Client: What is the target, and where does the nanobody sit on it?

Consultant: It is a DUF2750 domain-containing protein from an unclassified Streptomyces, possibly just one domain of it. The site is mostly strands and loops, mixing aromatic and aliphatic side chains with charged ones.

Client: Here is the target sequence: MPIPEESPTGFHALYWTRSDFEDGRPGRRRPILGWDESGEPLTVDEHGKRVAASSLPDFHSVVQRPRILAALPGAGWGVAWNVSPEGDQTAIAPVISWVVYSDGAVLPVADVIGGGHLQPLDLTDGDLRLIPPIDSAG

And the starting nanobody: QVQLVESGGGLVQPGGSLRLSCAASRSLSSNYAAGWYRQAPGKERESVASHSNGDRSHYADSVKGRFTISRDNAKNTVYLQMNSLKPEDTAVYYCTTISIYVDDGSWGQGTQVTVSS

Here is the predicted structure of the unmutated complex.
């Protein structure tokens, strides 16, 4: 069976701590394989045993994660953000690509954290803003 | 970064009710899962309730039937309605959010709930 097992239901359990938040680390995701008779979402532990997702440490929520459909070229766009509390210093990074999701979302990928840690950026949750291409001459 | 500010905590008698609010500085739209954690002194932090895309909610067994999470996207606010409060619900309650698309989110400063005679 070539179907991947990472989320047969389209749902994931998210696990995230205050320390992860403070250190800028990503949370963890586990696929939801189904629900028990009481409606409790089930995943697998590190031994492959089916367990309630909420029984594992640092459980946050169960989400329906959209699929990635495509990655498009960055096309000369940039992302800018403030690097000072006063908002008087700005950093810019190039958009490497645009990730298209099954729910219609299109998110830029840029190295905002530094060190090559690339992931799609959610522009609704911060001071990140898009910078259009300067030179559109073909 | 999204800033989260909790309010609505306080002292309440057993059997009473409180409604916690968590105001976000920016839109929380369907891009975020929101949740409430609590931590009592000397105890481990525990997940209380969460709300995610598709209007999906999850509750800890200890609060099912008594607590209700909801959100008002027009006001960028998440609520936790707490009914039939017990002394065991005494804790600092933290609002949290995490992006559905990316591994980023926010954690509030906490609001104290004390259930005592």
């Amino acid at each position: 069976m070539p179907i991947p097992e990472e989320s047969p239901t389209g749902f994931h359990a998210l696990y995230w701590t205050r320390s992860d938040f403070e250190d800028g680390r990503p949370g963890r995701r586990r696929p939801i394989l189904g629900w028990d008779e009481s409606g409790e979402p089930l995943t697998v532990d590190e031994h492959g045993k089916r367990v309630a997702a909420s029984s594992l440490p640092d459980f946050h929520s169960v989400v329906q994660r959209p699929r990635i459909l495509a990655a498009l070229p960055g096309a000369g766009w940039g992302v800018a953000w403030n690097v000072s509390p006063e908002g008087d210093q700005t950093a810019i990074a190039p958009v490497i690509s645009w990730v298209v999701y099954s729910d219609g979302a299109v998110l830029p990928v840029a190295d905002v954290i530094g060190g090559g840690h690339l992931q799609p950026l959610d522009l609704t949750d911060g001071d990140l803003r898009l910078i259009p291409p300067i030179d559109s001459a073909g | 970064q999204v800033q989260l500010v909790e309010s609505g905590g306080g002292l309440v008698q057993p059997g009473g009710s409180l409604r916690l609010s968590c105001a976000a500085s920016r839109s929380l739209s369907s891009n975020y899962a929101a949740g409430w954690y609590r931590q009592a002194p000397g105890k481990e932090r525990e997940s209380v309730a969460s709300h995610s895309n598709g209007d999906r909610s999850h509750y800890a067994d200890s609060v099912k039937g008594r607590f209700t999470i909801s959100r008002d996207n027009a006001k960028n606010t998440v609520y936790l309605q707490m009914n039939s409060l017990k002394p065991e619900d005494t804790a600092v309650y933290y609002c949290t959010t995490i992006s559905i698309y990316v591994d980023d989110g926010s954690w509030g400063q906490g609001t104290q709930v004390t259930v005592s005679s």

How should I read the results?

Consultant: The structures are predicted, and the changes in binding come from a computational assessment of them, not from measurement. Each mutant is compared with the parent, the best design so far. Numbering is sequential along each chain, with no antibody scheme, and all edits are in the binder.

Client: What does S50N do? In CDR2, S50 rests against target S61.

Consultant: Predicted affinity is essentially unchanged, so the parent stays. Asparagine keeps that contact and adds a hydrogen bond to the backbone of target V62, which may only repay the cost of taking its amide out of water.

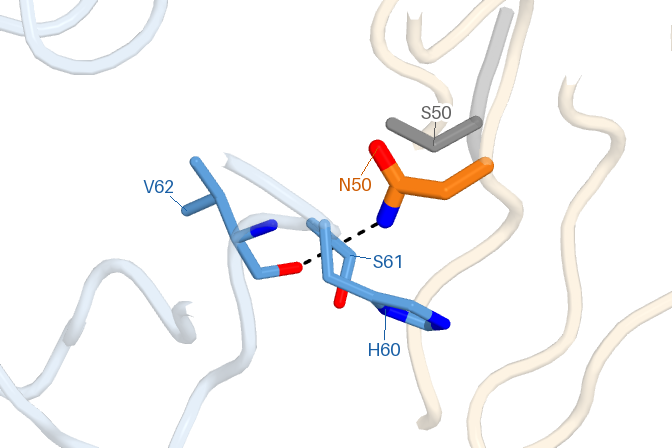
S50N beside target H60, S61 and V62, with the old side chain gray, the new one orange and target residues blue. In every panel, a dashed line is a polar contact in that particular model; the discussion ignores those that don't recur across predictions.

Client: And S50L, at the same spot against target S61?

Consultant: The predicted effect is strongly negative, and the nanobody can no longer be placed reliably. Since asparagine is tolerated, this spot near the target's backbone probably suits a polar group better than a branched hydrocarbon.

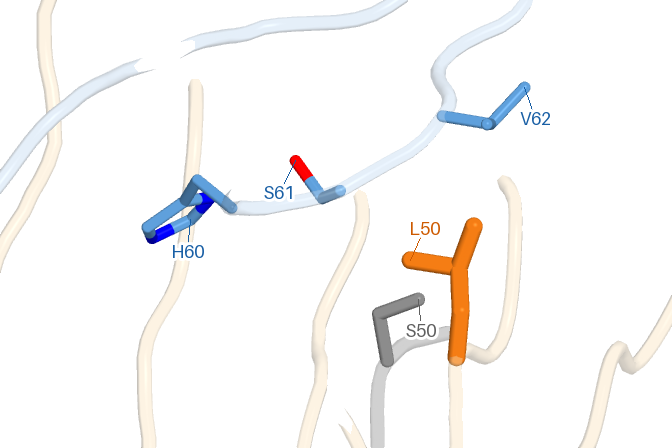
S50L with target H60, S61 and V62.

Client: What about S27D/G105N? S27 in CDR1 has no stable partner, while G105 in CDR3 grazes target W16 and F21.

Consultant: This mutant is a poorer predicted binder. D27 finds no partner either, N105 lies against target W16, and binder N31 gains hydrogen bonds to target D122 and T124. Those gains don't explain the decline, and this pair alone cannot tell us which edit causes it.

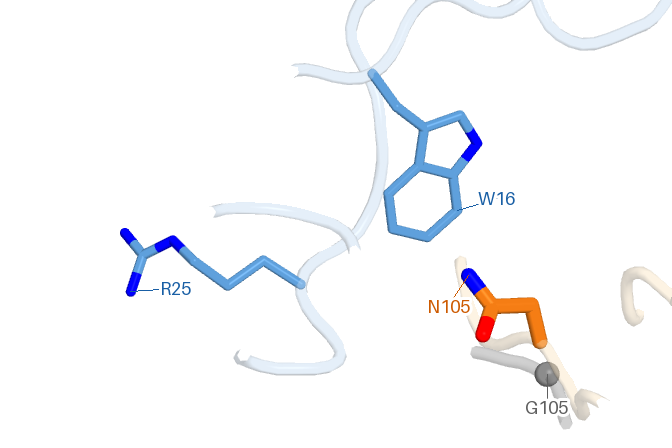
G105N with target W16 and R25.

Client: I98L/Y101E changes CDR3. I98 touches target L14 and W16. Binder Y101 sits among target P66, Y101, D103, A105 and L107, hydrogen bonding to that aspartate.

Consultant: Predicted affinity is much lower, with no dependable binding arrangement. Glutamate would bring a negative charge into a largely nonpolar patch beside target D103, a plausible cause, though the leucine may contribute too.

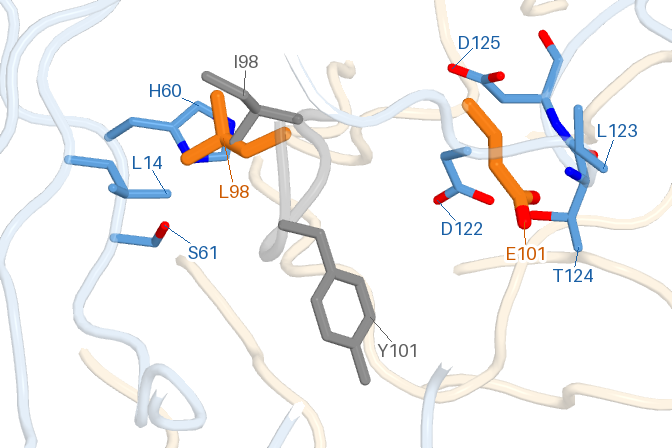
I98L/Y101E laid onto the parent's pose, with target L14, H60, S61 and D122 to D125.

Client: What happens with G105N alone, replacing the glycine that brushes target W16 and F21?

Consultant: The predicted effect is negative. N105 again meets target W16, but binder Y101 stops packing against target D103, and binder D103 loses its salt bridge to target R29. Glycine may permit a loop shape that a side chain disturbs, which could also account for the S27D/G105N result.

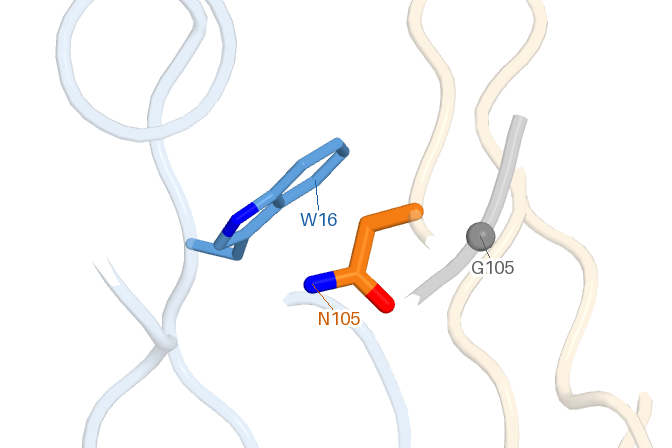
G105N with target W16.

Client: And Y101I? That is the binder tyrosine spanning target P66, Y101, D103, A105 and L107.

Consultant: It is a far poorer predicted binder. Isoleucine reaches only target P66 and Y101, the nanobody shifts, and binder S47 leaves target F59. Being hydrophobic seems insufficient here: the patch probably needs tyrosine's broad ring, its hydrogen bond to target D103, or both.

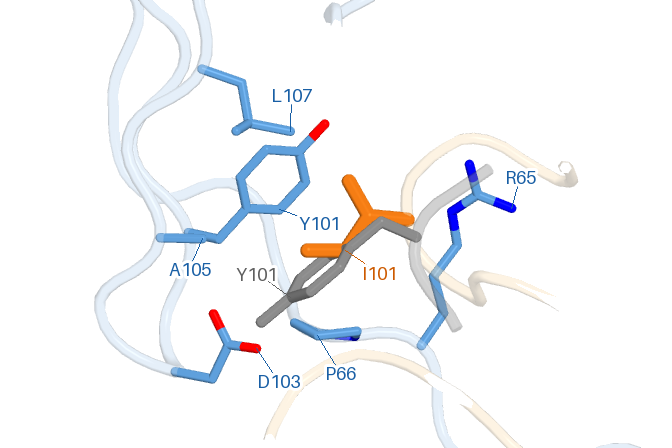
Y101I with target P66, Y101, D103, A105 and L107.

Client: How does V102T fare? This CDR3 valine leans on target P120.

Consultant: Predicted affinity is higher, and this becomes the parent. Threonine only skims target P26 and P120. Elsewhere, binder R26 gains a hydrogen bond to target D125's backbone, and binder H58 and D103 pack against target E40 and R29 respectively, although binder Y94 leaves target R18. The benefit may therefore be indirect.

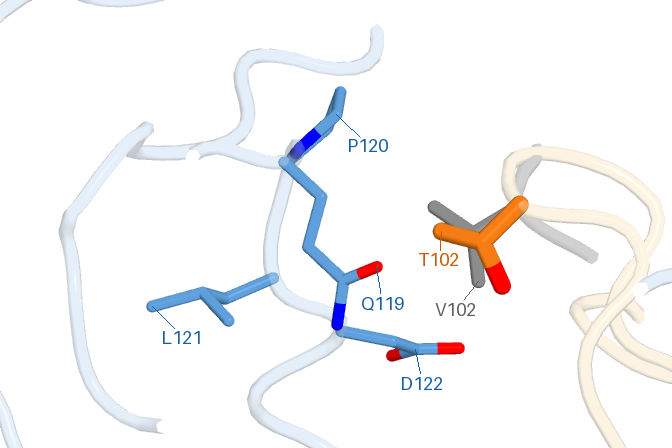
V102T with target Q119, P120, L121 and D122.

Client: Consider T96S/D103N in CDR3. T96 hydrogen bonds to target H60. Binder D103 contacts target P26 and G27 and forms salt bridges with target R29 and R65.

Consultant: The predicted effect is neutral, so neither edit is kept. Serine preserves the bond to target H60, and asparagine keeps a backbone bond to target G27 but loses the salt bridges. Binder Y37 moves its hydrogen bonds to target H60. Either the charge pairs contribute little, or other changes compensate.

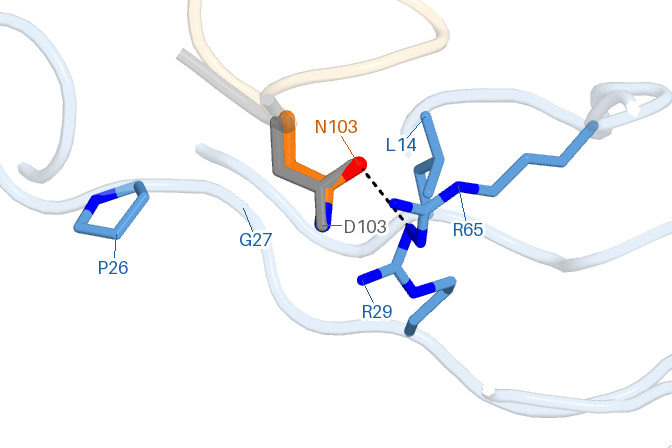
D103N with target P26, G27, R29 and R65.

Client: What about R26H in CDR1? The arginine lies against target D125 and hydrogen bonds to its backbone.

Consultant: Predicted affinity stays about level, and the parent is retained. Histidine makes both of the same contacts, suggesting that a hydrogen bond donor can serve here without arginine's full charge.

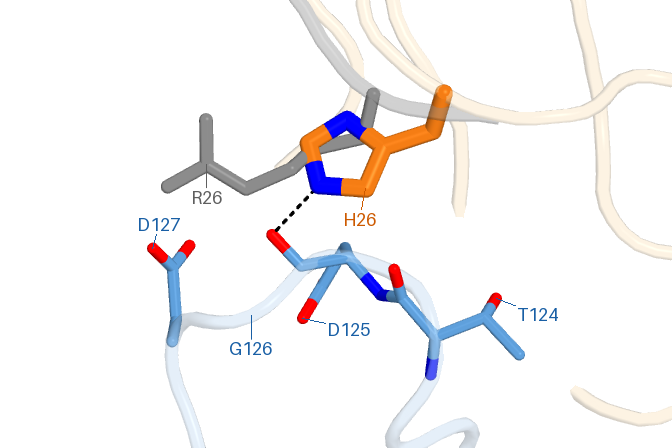
R26H with target T124, D125, G126 and D127.

Client: And D104Y? This CDR3 aspartate has only a glancing contact with target P26.

Consultant: That mutant is a better predicted binder, so the parent now carries V102T/D104Y. Tyrosine packs against target R25, P26 and Q119 and hydrogen bonds to that glutamine, probably making use of previously uncovered surface. A close approach between two acids, binder D61 and target E40, also disappears.

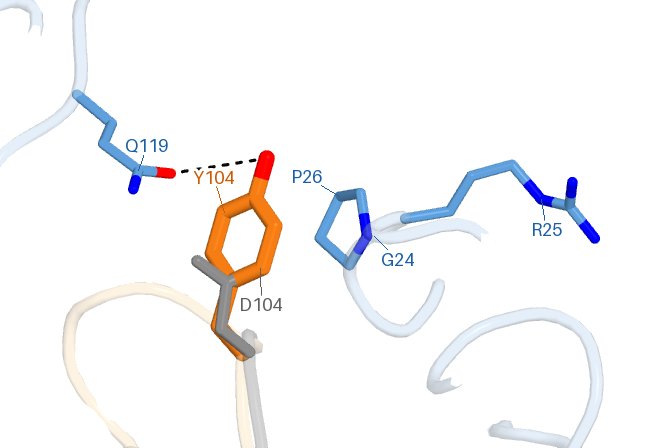
D104Y with target G24, R25, P26 and Q119.

Client: T102V/Y104N revisits both positions. In the parent, T102 touches target P120, and Y104 covers target R25, P26 and Q119.

Consultant: The predicted effect is positive, and both edits carry forward. The restored valine now meets target L121 and D122. N104 touches target P26 and hydrogen bonds to target G24's backbone, while binder S29 and N31 gain bonds to target D122 and D103 respectively. The loops may settle better together, but this comparison doesn't separate the edits.

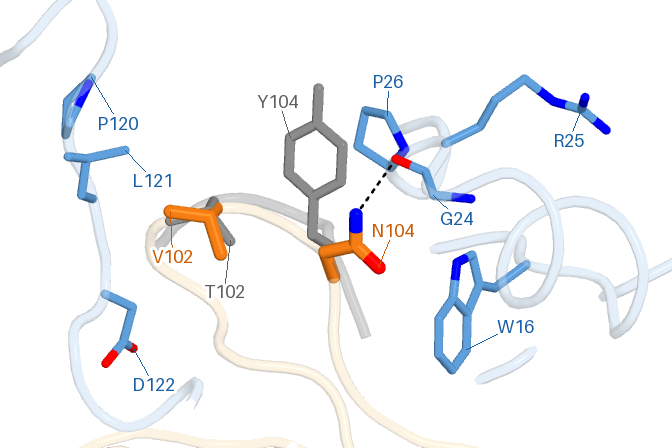
T102V/Y104N with target G24 to P26 and P120 to D122.

Client: What does I98Q/I100L do in CDR3? I98 contacts target L14, W16 and H60. I100 contacts target V63 and P66, and its backbone bonds to target R29.

Consultant: Predicted affinity is far lower. Glutamine retains only target L14. Leucine keeps target V63 but loses P66, and its backbone bond moves to target R65. A polar amide probably suits this nonpolar surface badly, though the altered branching at position 100 could also matter.

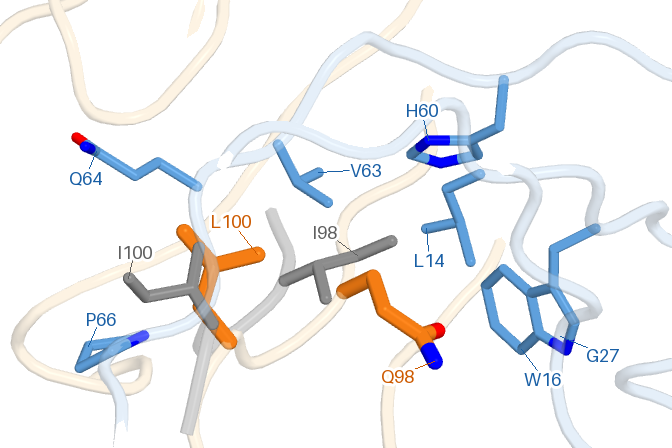
I98Q/I100L with target L14, W16, H60, V63 and P66.

Client: And Y101V? The binder tyrosine still occupies the patch around target P66 and L107, bonded to target D103.

Consultant: The predicted effect is sharply negative, and no convincing complex emerges. Like isoleucine, valine presumably lacks the reach to cover this patch, and its side chain cannot hydrogen bond.

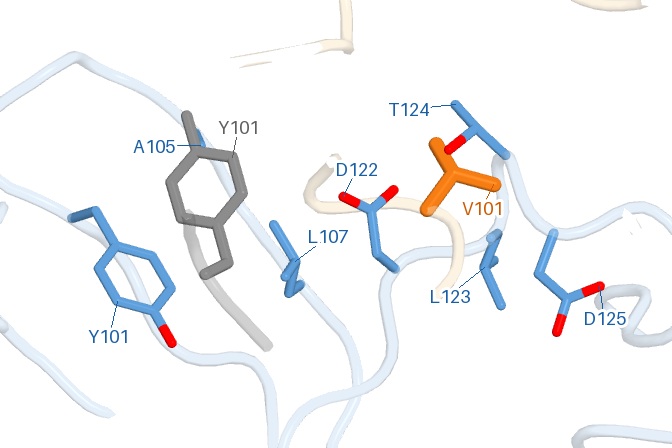
Y101V laid onto the parent's pose, with target Y101, A105, L107 and D122 to D125.

Client: How about N104K? The asparagine bonds to target G24's backbone and touches target P26.

Consultant: It is a poorer predicted binder. Lysine keeps both contacts and adds target R25, but binder S29 and N31 lose their hydrogen bonds, and binder V102 leaves target L121. A long, positive side chain beside an arginine may unsettle the loop.

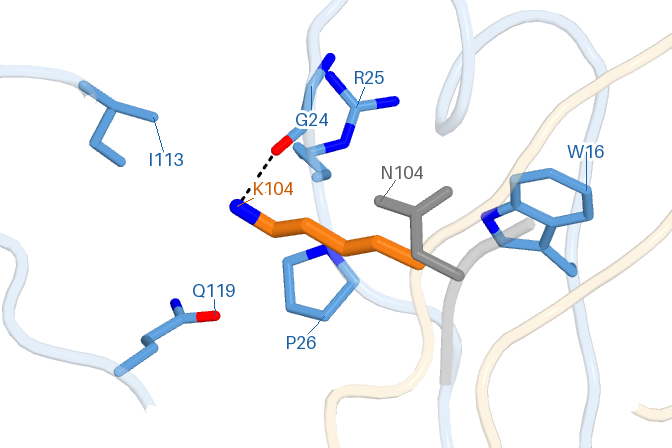
N104K with target G24, R25, P26 and Q119.

Client: What of R26L? In this parent, the CDR1 arginine only brushes target T124 and G126.

Consultant: Predicted affinity is much lower. Leucine settles against target D125 and some contacts form elsewhere, but the bonds from binder S29 and N31 disappear. Since histidine is tolerated in an earlier parent, this acidic target loop may prefer a polar neighbor. The contacts don't readily explain so large a drop.

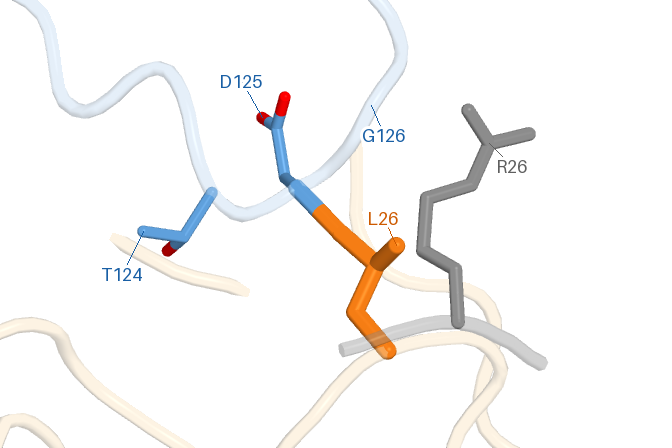
R26L with target T124, D125 and G126.

Client: S52L replaces a CDR2 serine that hydrogen bonds to target V62's backbone. What follows?

Consultant: The mutant is a much poorer predicted binder. Leucine touches target V62 but cannot supply that bond. Binder Y37 loses its bond to target W16's backbone, and CDR1 changes partners. A small hydroxyl probably fits against this strand where a bulky hydrocarbon does not.

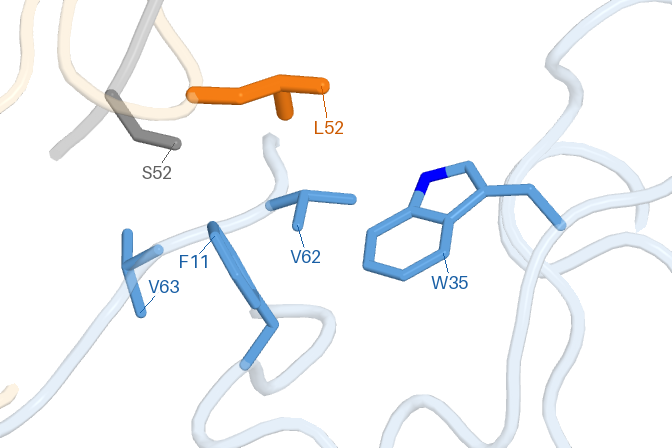
S52L with target F11, W35, V62 and V63.

Client: And S30N/T97L? S30 in CDR1 lightly touches target A105, as T97 in CDR3 does target W16.

Consultant: Here the predicted effect is negative. N30 has no lasting contact, L97 still only grazes target W16, and binder S29 and N31 lose their hydrogen bonds. Either edit might be altering loop shape.

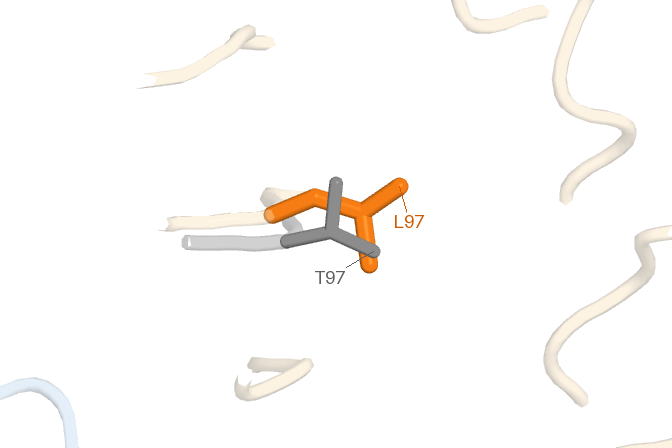
T97L, with no target residue near enough to draw.

Client: What about S29A/I98V? S29 in CDR1 hydrogen bonds to target D122, and I98 rests on target L14, W16 and H60.

Consultant: Predicted affinity is lower. Alanine loses the bond and just skims target T124, while valine keeps isoleucine's partners with a smaller side chain. The missing hydroxyl, looser packing or both could be responsible.

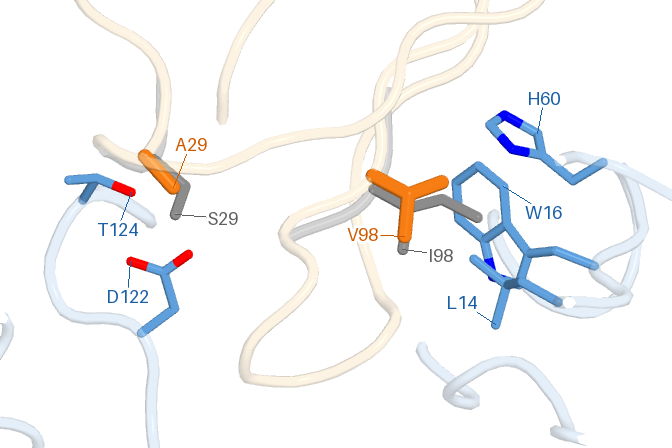
S29A/I98V with target L14, W16, H60, D122 and T124.

Client: Which design is best overall?

Consultant: The parent produced by T102V/Y104N: QVQLVESGGGLVQPGGSLRLSCAASRSLSSNYAAGWYRQAPGKERESVASHSNGDRSHYADSVKGRFTISRDNAKNTVYLQMNSLKPEDTAVYYCTTISIYVDNGSWGQGTQVTVSS

Because position 102 returns to valine, it differs from the start only by D104N. It is a far better predicted binder than the start, and its interface is modelled with confidence.

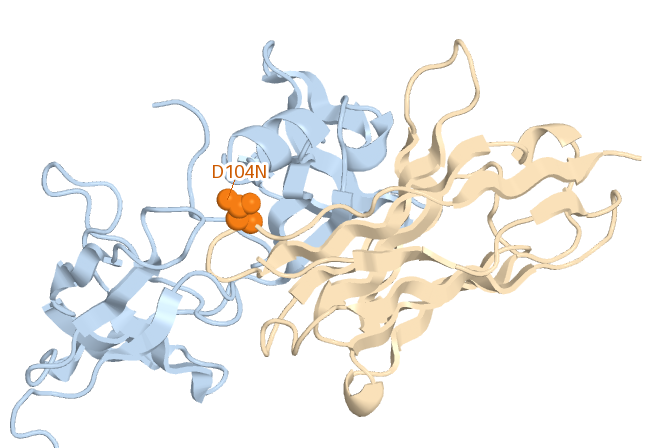
The final complex, with the target pale blue, the binder pale orange and the D104N side chain as orange spheres.

Client: So what does this target want from a binder?

Consultant: The predictions favor a CDR3 with tyrosine at 101, covering the patch around target P66 and bonding to target D103. Isoleucines at 98 and 100 cover nearby nonpolar surface, although the evidence for them comes from paired edits. Glycine is favored at 105, and at 104 an uncharged hydrogen bonding residue, with asparagine reaching target G24's backbone in the best design.

Around that core, they favor small polar side chains at binder 50 and 52, a polar residue at 26, and probably the hydrogen bonds from binder S29 and N31. Binder Y37, H58, K64 and W107 also support the modelled interface, though no edit tests them. The predictions argue against aliphatic replacements at 101, leucine at 26, 50 or 52, aspartate or lysine at 104, and asparagine at 105.